# Side-chain replacements in a minibinder against a PilT domain protein

The target is a PilT domain protein from Thermoproteota, possibly a single domain of it.

Target sequence: MSRRGLRLLLDTSFLLPVLGFETSQRVMRALPRLAGHELYYSEISLLEALWKIVKVLRGRPAGDIQRVVEGVQAIRDSMSHAPMTAEAVEQAIRMYMMGHRDMVDNLLYSIALANNLTLLTIDDSLVEFIRRHKLPEEHITTPEEL

Starting minibinder sequence: MTKSEKALFNMVYGYIVREIEKAKEKGEDPSELRERLEELKEAYESESDDIEEAFEKAIEAVQ

The two are predicted to dock like this:
């Protein structure tokens, strides 16, 4: 059954197309399923995207930089901001101490939890970690579950 | 136009533009992709009540 009216915090892979960069085919197949949901972004994802982008910009035209700049503005104009709260920081640290060493994923999930959002992710290892440790599953989903 | 629809437009538009660029770099004909891009842009700019259907049609064309 498809889920309706979620408030989705998008992981980094979903933001890359707006910035003019390739993303996984799994993300592209999911785009029609985003219709009808409220879309949120975190500056944590923007930072992660920028690190990925600068690694591939070597040898690329300066016009790609301008597209990134315009894409960030489009994200800020068309999506809602999900703030990193003190509660999210605490939860992310606890996830690290439980064994999940990817702090970007920890922060994104914890931001979703603290803001009563649902993290939309293609990271199956994060989803498995959440389930194995019995963390709230209503705050994480995959494109296939939409 | 909702914020979510604007965000989805930005994602799909950006992806199609990239696919057009890739087709041109490979020497392939981008005409079909350009047509889908123009249809998406027109549906978005006219604020069509069927905007969700227009997004689905445009995304299907690039898959």
């Amino acid at each position: 059954m498809s889920r309706r009216g979620l408030r989705l915090l998008l992981d980094t892979s979903f933001l890359l197309p707006v910035l003019g960069f390739e993303t996984s085919q799994r993300v592209m197949r999911a785009l029609p399923r985003l219709a009808g949901h409220e879309l949120y972004y975190s500056e944590i994802s923007l930072l992660e995207a920028l690190w990925k982008i600068v690694k591939v910009l070597r040898g690329r035209p300066a016009g790609d930089i301008q597209r990134v700049v315009e894409g960030v503005q489009a994200i800020r104009d068309s999506m809602s901001h999900a703030p990193m709260t003190a509660e999210a920081v605490e939860q992310a640290i606890r996830m690290y101490m439980m064994g999940h060493r990817d702090m970007v994923d920890n922060l994104l999930y914890s931001i979703a939890l603290a803001n009563n959002l649902t993290l939309l992710t293609i990271d199956d290892s994060l989803v498995e970690f959440i389930r194995r440790h019995k963390l709230p599953e209503e705050h994480i989903t995959t494109p296939e579950e939409l | 136009m909702t914020k979510s629809e604007k965000a989805l437009f930005n994602m799909v538009y950006g992806y199609i533009v990239r696919e057009i660029e890739k087709a041109k770099e490979k020497g392939e004909d981008p005409s079909e992709l350009r047509e889908r891009l123009e249809e998406l842009k027109e549906a978005y700019e006219s604020e069509s009540d069927d905007i969700e259907e227009a997004f689905e049609k445009a995304i299907e064309a690039v898959q």

All structures and effects on binding here are a prediction model's estimates, not measurements.

1. Is complex formation favoured or disfavoured by changing the binder's Ala7 to Val? Disfavoured, the model predicts. Ala7, in helix 1, rests against the target's Ser78 and Met79, and the variant cannot be placed reliably. A branched side chain may be too bulky there. The starting design remains the template, the running best on which each round builds.

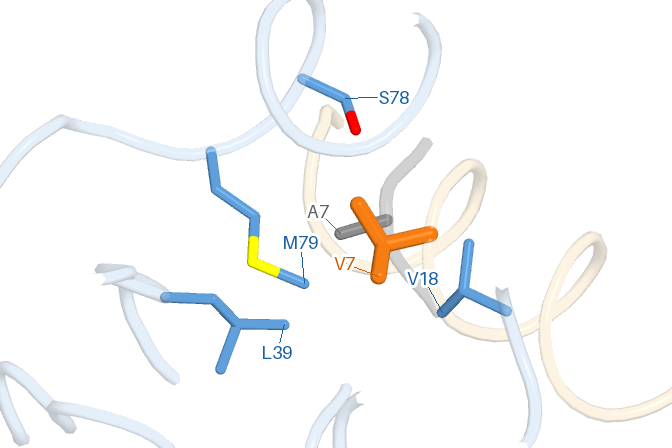
Ala7 to Val near the target's Val18, Ser78 and Met79, with the old side chain gray, the new one orange and target residues blue. In every panel, a dashed line is a polar contact in that particular model; only those that persist from model to model count as bonds in the text.

2. Are Ile16 to Leu and Ile59 to Val likely to hurt the interaction? No, it is predicted to stay about the same, though the variant's placement is uncertain. Ile16, in helix 1, has no lasting target contact, while Ile59, in helix 3, lies against the target's Leu31 and Pro32. Both replacements preserve hydrophobic character, which may explain the indifference. Neither is kept.

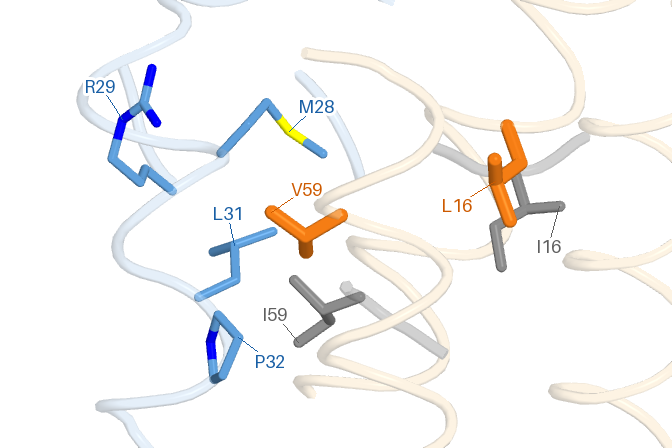
Ile59 to Val and Ile16 to Leu, with the target's Met28, Leu31 and Pro32.

3. Should the variant with Ala7 to Gln and Arg18 to Asp be considered a downgrade? Yes, a predicted downgrade, with no dependable binding position. The binder's Arg18 sits near the target's Arg60 and Arg67, so an acid could in principle relieve repulsion. But Gln also enlarges position 7, as Val did, and the two effects cannot be separated.

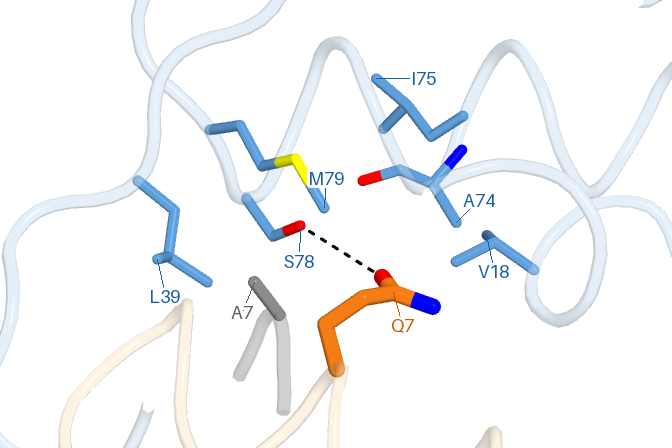
Ala7 to Gln, with the target's Ala74, Ser78 and Met79.

4. Do Lys3 to His and Asn10 to Arg favour or disfavour the complex? They are computed to disfavour it. In the template, Lys3 leans on the target's Ser78 and Asn10 hydrogen-bonds to it. Either replacement could disturb that hold, but the modelled arrangement is too uncertain to say which.

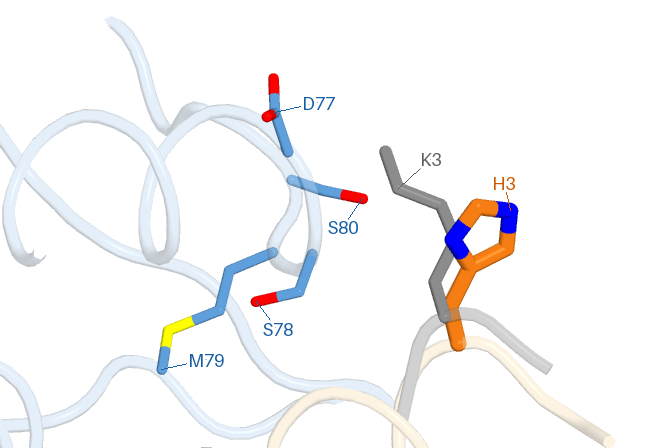
Lys3 to His beside the target's Asp77, Ser78 and Met79.

5. Would Leu8 to Ile hurt the interaction? No, it should help greatly, according to the model. Leu8, in helix 1, meets the target's Leu31 and Ala35, and Ile reaches Leu34 as well. The binder's Ser4, Phe55 and Ile59 gain contacts with the target's Leu39, Pro32 and Met28 respectively, while Ala7 leaves Ser78. Since Leu and Ile are the same size, the earlier branching of Ile probably seats the binder better on this hydrophobic patch. This variant becomes the template.

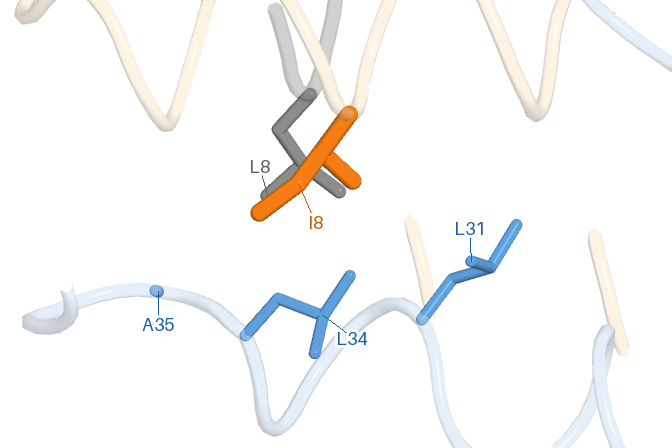
Leu8 to Ile among the target's Leu31, Leu34 and Ala35.

6. Is the variant with Lys3 to Phe and Tyr15 to Glu a downgrade? Yes, a large predicted one, and it finds no convincing placement. Lys3 touches the target's Ser78, while Tyr15, in helix 1, hydrogen-bonds to the target's Gln25 and lies against Met28. Glu would exchange that broad ring for a charge near the target's Glu22, a plausible cost, though Phe3 may share the blame.

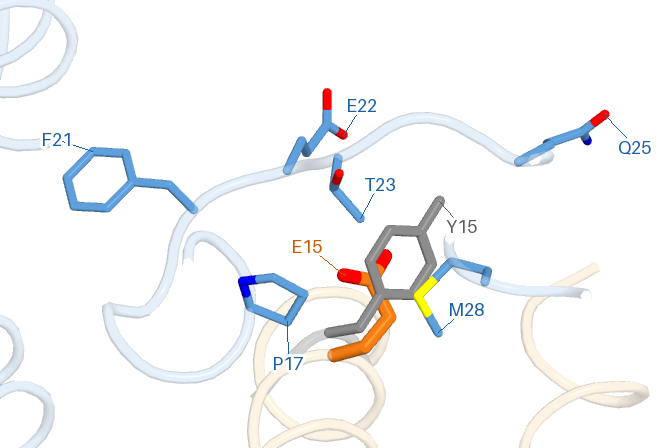
Tyr15 to Glu, with the target's Glu22, Gln25 and Met28.

7. How does complex formation respond to Asn10 to Phe, Gly14 to Asp, Lys22 to Met and Gln63 to Glu? It is strongly disfavoured in the prediction, with no trustworthy geometry. In the template, Asn10 meets the target's Val18, Gly14 grazes Pro17, and the terminal Gln63 touches Arg29. Met cannot preserve the salt bridge from the binder's Lys22 to the target's Glu22, and Asp brings charge toward nonpolar residues, but no single cause is isolated.

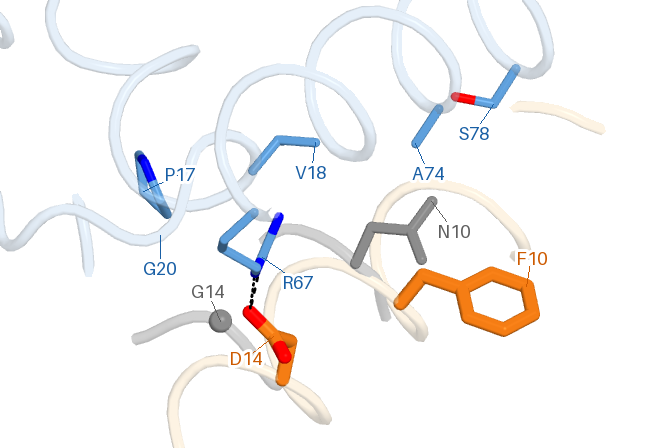
Asn10 to Phe and Gly14 to Asp near the target's Pro17, Val18 and Ala74.

8. Are Gly14 to Asn and Val62 to Tyr likely to harm binding? Yes, the model expects so. Where Gly14 only brushed the target's Pro17, Asn hydrogen-bonds to the backbone of Val18. Tyr62, in helix 3, trades a faint contact with the target's Gln25 for packing against Met28. The binder's Met11 gains Pro17, but Asn10 loses Val18 and Val12 loses Leu31, so the new contacts may come at the expense of the existing fit.

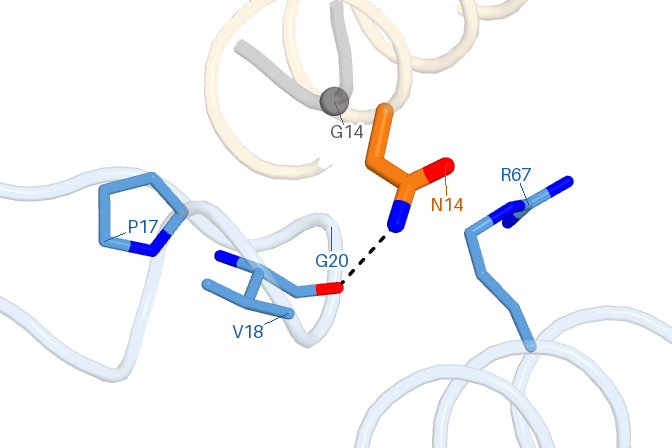
Gly14 to Asn beside the target's Pro17, Val18 and Gly20.

9. Do Ser4 to Phe, Asn10 to Ile, Glu52 to Trp and Glu56 to Val amount to a downgrade? Yes, a severe computed downgrade, with no settled position on the target. The original residues touch the target's Leu39, Val18, Ala35 and Pro32 respectively. Hydrophobic replacements might seem to suit such partners, but the large rings may not fit. The individual effects are unresolved.

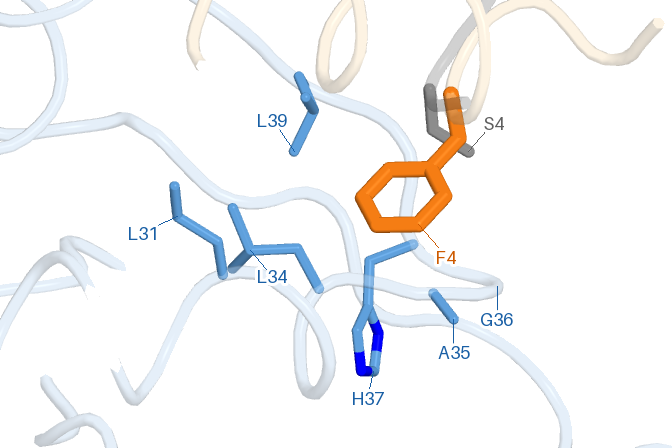
Ser4 to Phe near the target's Ala35, His37 and Leu39.

10. Is the complex favoured or disfavoured by Lys3 to His alone? Disfavoured, by prediction. Lys3 lies along the target's Ser78, whereas His only skims Asp77 and Ser78. The binder's Glu19 also comes near the like-charged Glu22 of the target. A long, flexible side chain seems to suit this spot better than a ring, consistent with rounds 4 and 6.

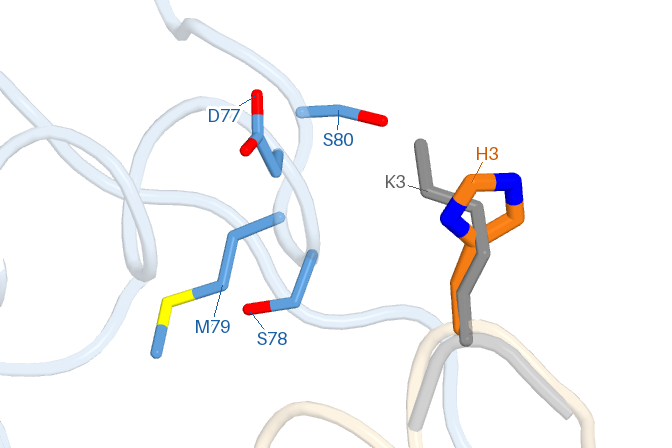
Lys3 to His, with the target's Asp77, Ser78 and Ser80.

11. Would Val12 to Ala hurt the interaction? Yes, it probably does in the model. Val12, in helix 1, presses against the target's Leu31, while Ala makes only glancing contact with Met28 and Leu31. Although the binder's Ala7 regains Ser78, the shorter side chain likely leaves the hydrophobic patch underfilled.

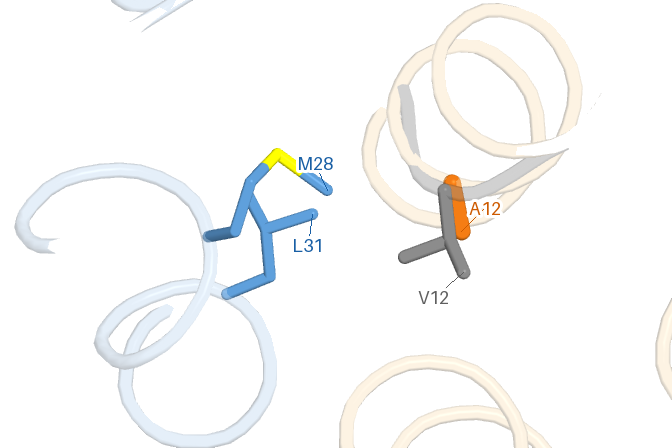
Val12 to Ala opposite the target's Met28 and Leu31.

12. Should Ile8 to Met with Met11 to Tyr count as a downgrade? Yes, a major one as computed, and its placement is unreliable. Both original residues meet the target's Leu31 and Leu34, with Ile8 also reaching Ala35 and Met11 reaching Val18. Losing the branch at one position and adding a rigid, polar-tipped ring at the other could each spoil the fit.

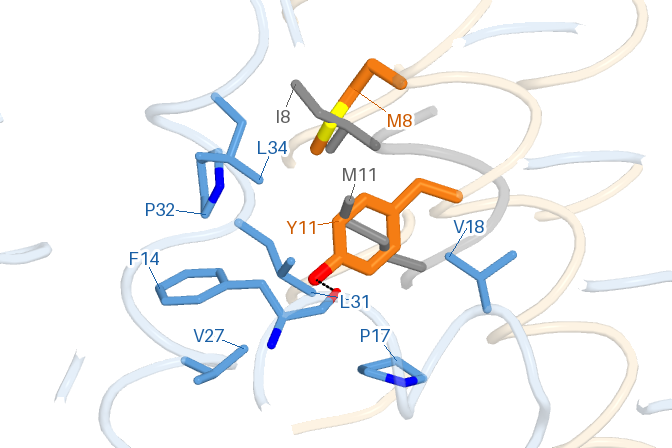
Met11 to Tyr and Ile8 to Met, with the target's Val18, Leu31 and Leu34.

13. Do Lys6 to Arg, Met11 to Gln, Ser46 to Thr and Ile59 to Val favour or disfavour the complex? They are predicted to disfavour it strongly. Arg6 trades contact with the target's Ser78 for a hydrogen bond to the Asp77 backbone. Gln11 bonds to the backbone of the target's Phe14 and Val18 and touches Pro17, but gives up Leu31 and Leu34. Position 46, in helix 2, stays off the interface, Val59 keeps the same partners, and the binder's Glu19 nears the target's Glu22. Lost hydrophobic packing at position 11 is the likeliest cause, though unproven.

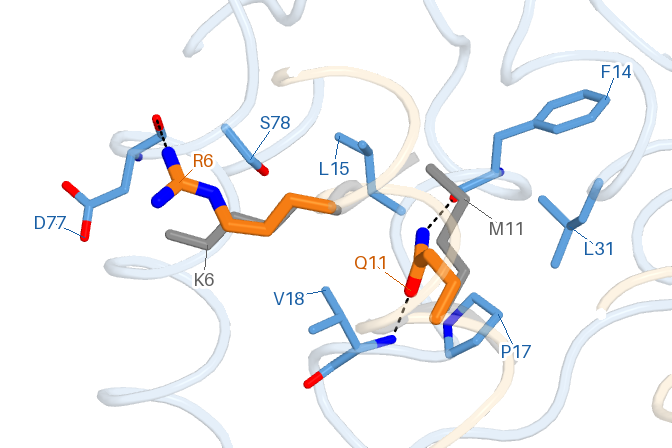
Met11 to Gln and Lys6 to Arg, with the target's Phe14, Val18 and Asp77.

14. Are Ile8 to Met and Val17 to His likely to hurt binding? Yes, badly, the model suggests. His17, in helix 1, turns a faint contact with the target's Arg67 into a hydrogen bond, but Met8 loses Leu31 while keeping Leu34 and Ala35. The binder's Ser4, Glu52 and Phe55 lose Leu39, Ala35 and Pro32 respectively, while Ala7 and Asn10 return to Ser78 and Val62 meets Met28. This partly reverses round 5, which points toward Met8 without isolating it.

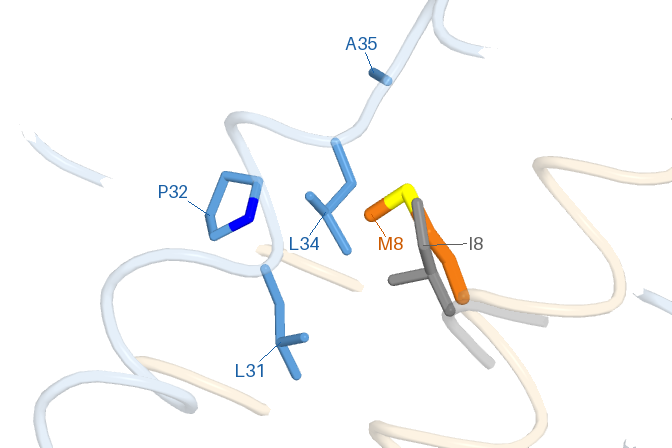
Ile8 to Met among the target's Leu31, Leu34 and Ala35.

15. Is the variant with Gly14 to Ile and Ile59 to Val a downgrade? No, a predicted upgrade, and it becomes the template. Ile14 reaches the target's Val18 and Arg67, where Gly hardly met Pro17, and Val59 retains Met28 and Pro32. The binder's Arg18 settles against Gly20 and Arg67, and Ser4 bonds to the Ala35 backbone. Meanwhile Asn10 and Met11 release the target's Val18, and Tyr15 loses its bond to Gln25. Filling the space at position 14 with a nonpolar group is the probable benefit, although Ile14 is never tried alone.

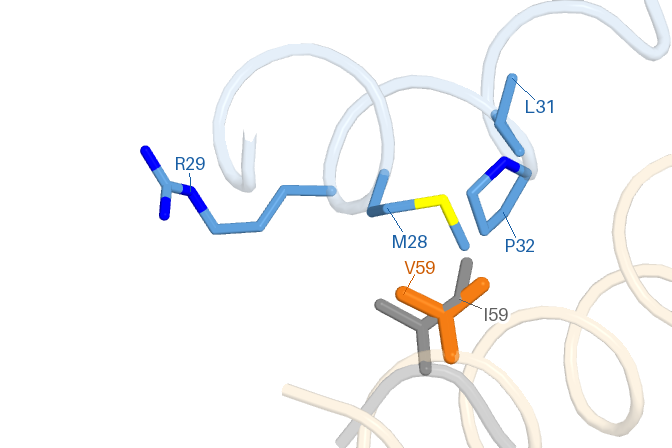
Ile59 to Val, with the target's Met28, Leu31 and Pro32.

16. Is complex formation favoured or disfavoured by Asn10 to His? Disfavoured, the calculation indicates. Both side chains touch the target's Ala74, but with His the binder's Val12 loses Leu31. The ring may nudge helix 1 out of place, though the local contacts give no clear explanation.

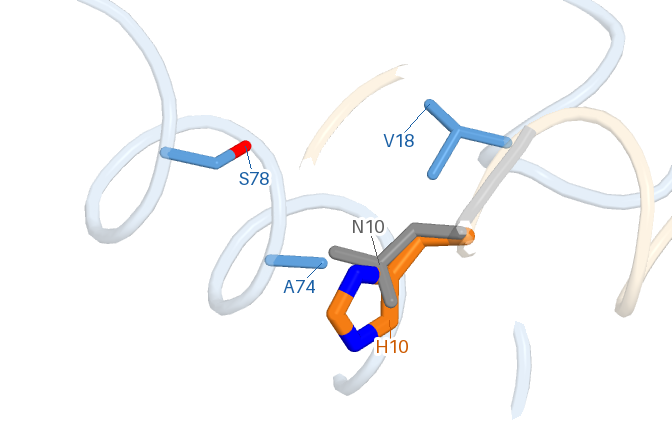
Asn10 to His near the target's Val18, Ala74 and Ser78.

17. Would Val17 to Ile hurt the interaction? No, predicted binding stays about the same. Either side chain merely brushes the target's Arg67, so the added carbon seems to find little to do. The template keeps Val.

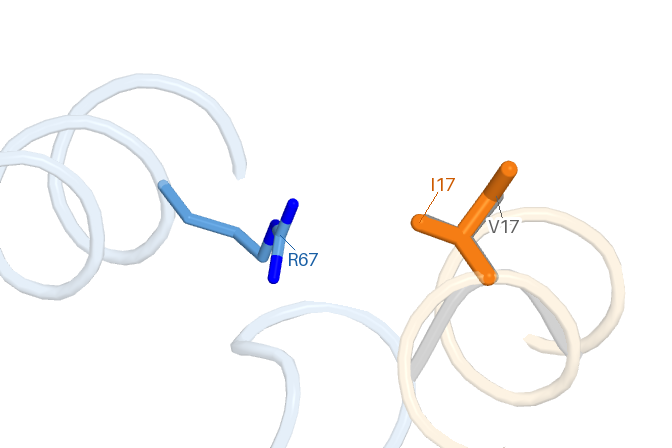
Val17 to Ile beside the target's Arg67.

18. Should Glu52 to Ser be considered a downgrade? No, essentially a lateral move in the model, and it is not kept. Glu52, in helix 3, forms a salt bridge with the target's Arg4 and touches Ala35. Ser holds neither, and the binder's Ser4 loses its bond to the Ala35 backbone. These contacts apparently contribute little, perhaps because water competes for the polar groups.

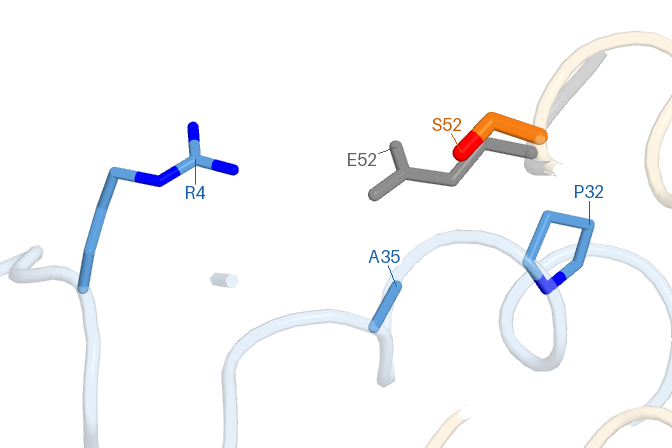
Glu52 to Ser, with the target's Arg4, Pro32 and Ala35.

19. Do Ser4 to Ala, Val17 to Ile, Glu19 to Arg and Glu52 to Val favour or disfavour the complex? They are predicted to favour it, and the variant becomes the template. Ala4 keeps the target's Leu39 but gives up hydrogen bonds to the backbone of Ala35 and His37. Ile17 still skims Arg67, and Val52 exchanges the bridge to Arg4 for light contact with Pro32 and Ala35. Arg19 has no lasting partner, but removes an acid near the target's Glu22. That relief, or Ala's helix preference, could explain the gain, but neither is isolated.

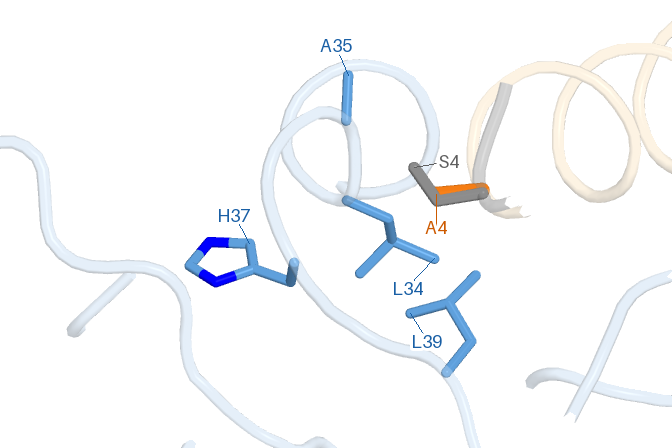
Ser4 to Ala near the target's Ala35, His37 and Leu39.

This last template is the best design overall, predicted to bind far better than the start and with a confidently modelled interface. It carries Ser4 to Ala, Leu8 to Ile, Gly14 to Ile, Val17 to Ile, Glu19 to Arg, Glu52 to Val and Ile59 to Val.

Final sequence: MTKAEKAIFNMVYIYIIRRIEKAKEKGEDPSELRERLEELKEAYESESDDIVEAFEKAVEAVQ

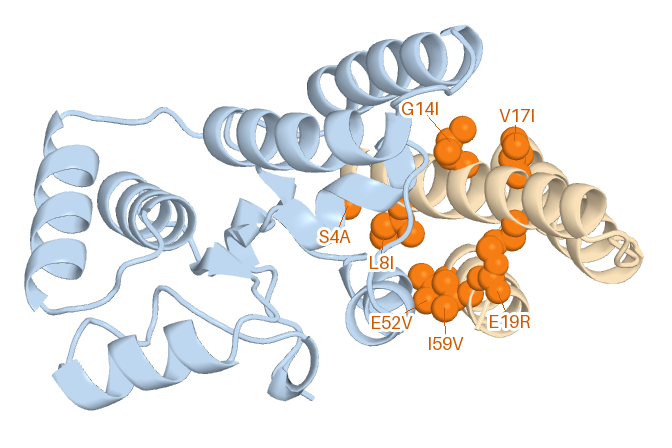
The whole final complex, with the target pale blue, the binder pale orange and side chains that differ from the start as orange spheres.

What does this target want from a binder? The predictions favour closely fitted hydrophobic side chains on its patch of Met28, Leu31, Pro32, Leu34 and Ala35. The binder's Ile8 has the clearest support, joined by Met11, Val12 and Tyr15 in helix 1 and Phe55 and Val59 in helix 3. Nonpolar Ile14 appears to suit the target's Val18 and Arg67. Nearby, the favoured design keeps small residues at positions 4 and 7, Lys at 3 and Asn at 10.

Its salt bridges join the binder's Arg18, Glu21 and Lys22 to the target's Asp64, Arg67 and Glu22 respectively, though none is tested alone. Binder position 17 tolerates Val or Ile, and position 52 needs no acid. The predictions argue against enlarging Ala7, shrinking Val12 or placing His at 3 or 10. With less certainty, they discourage Met at 8, polar groups at 11 or 14, an acid at 15, and new hydrogen bonds gained at the cost of hydrophobic packing.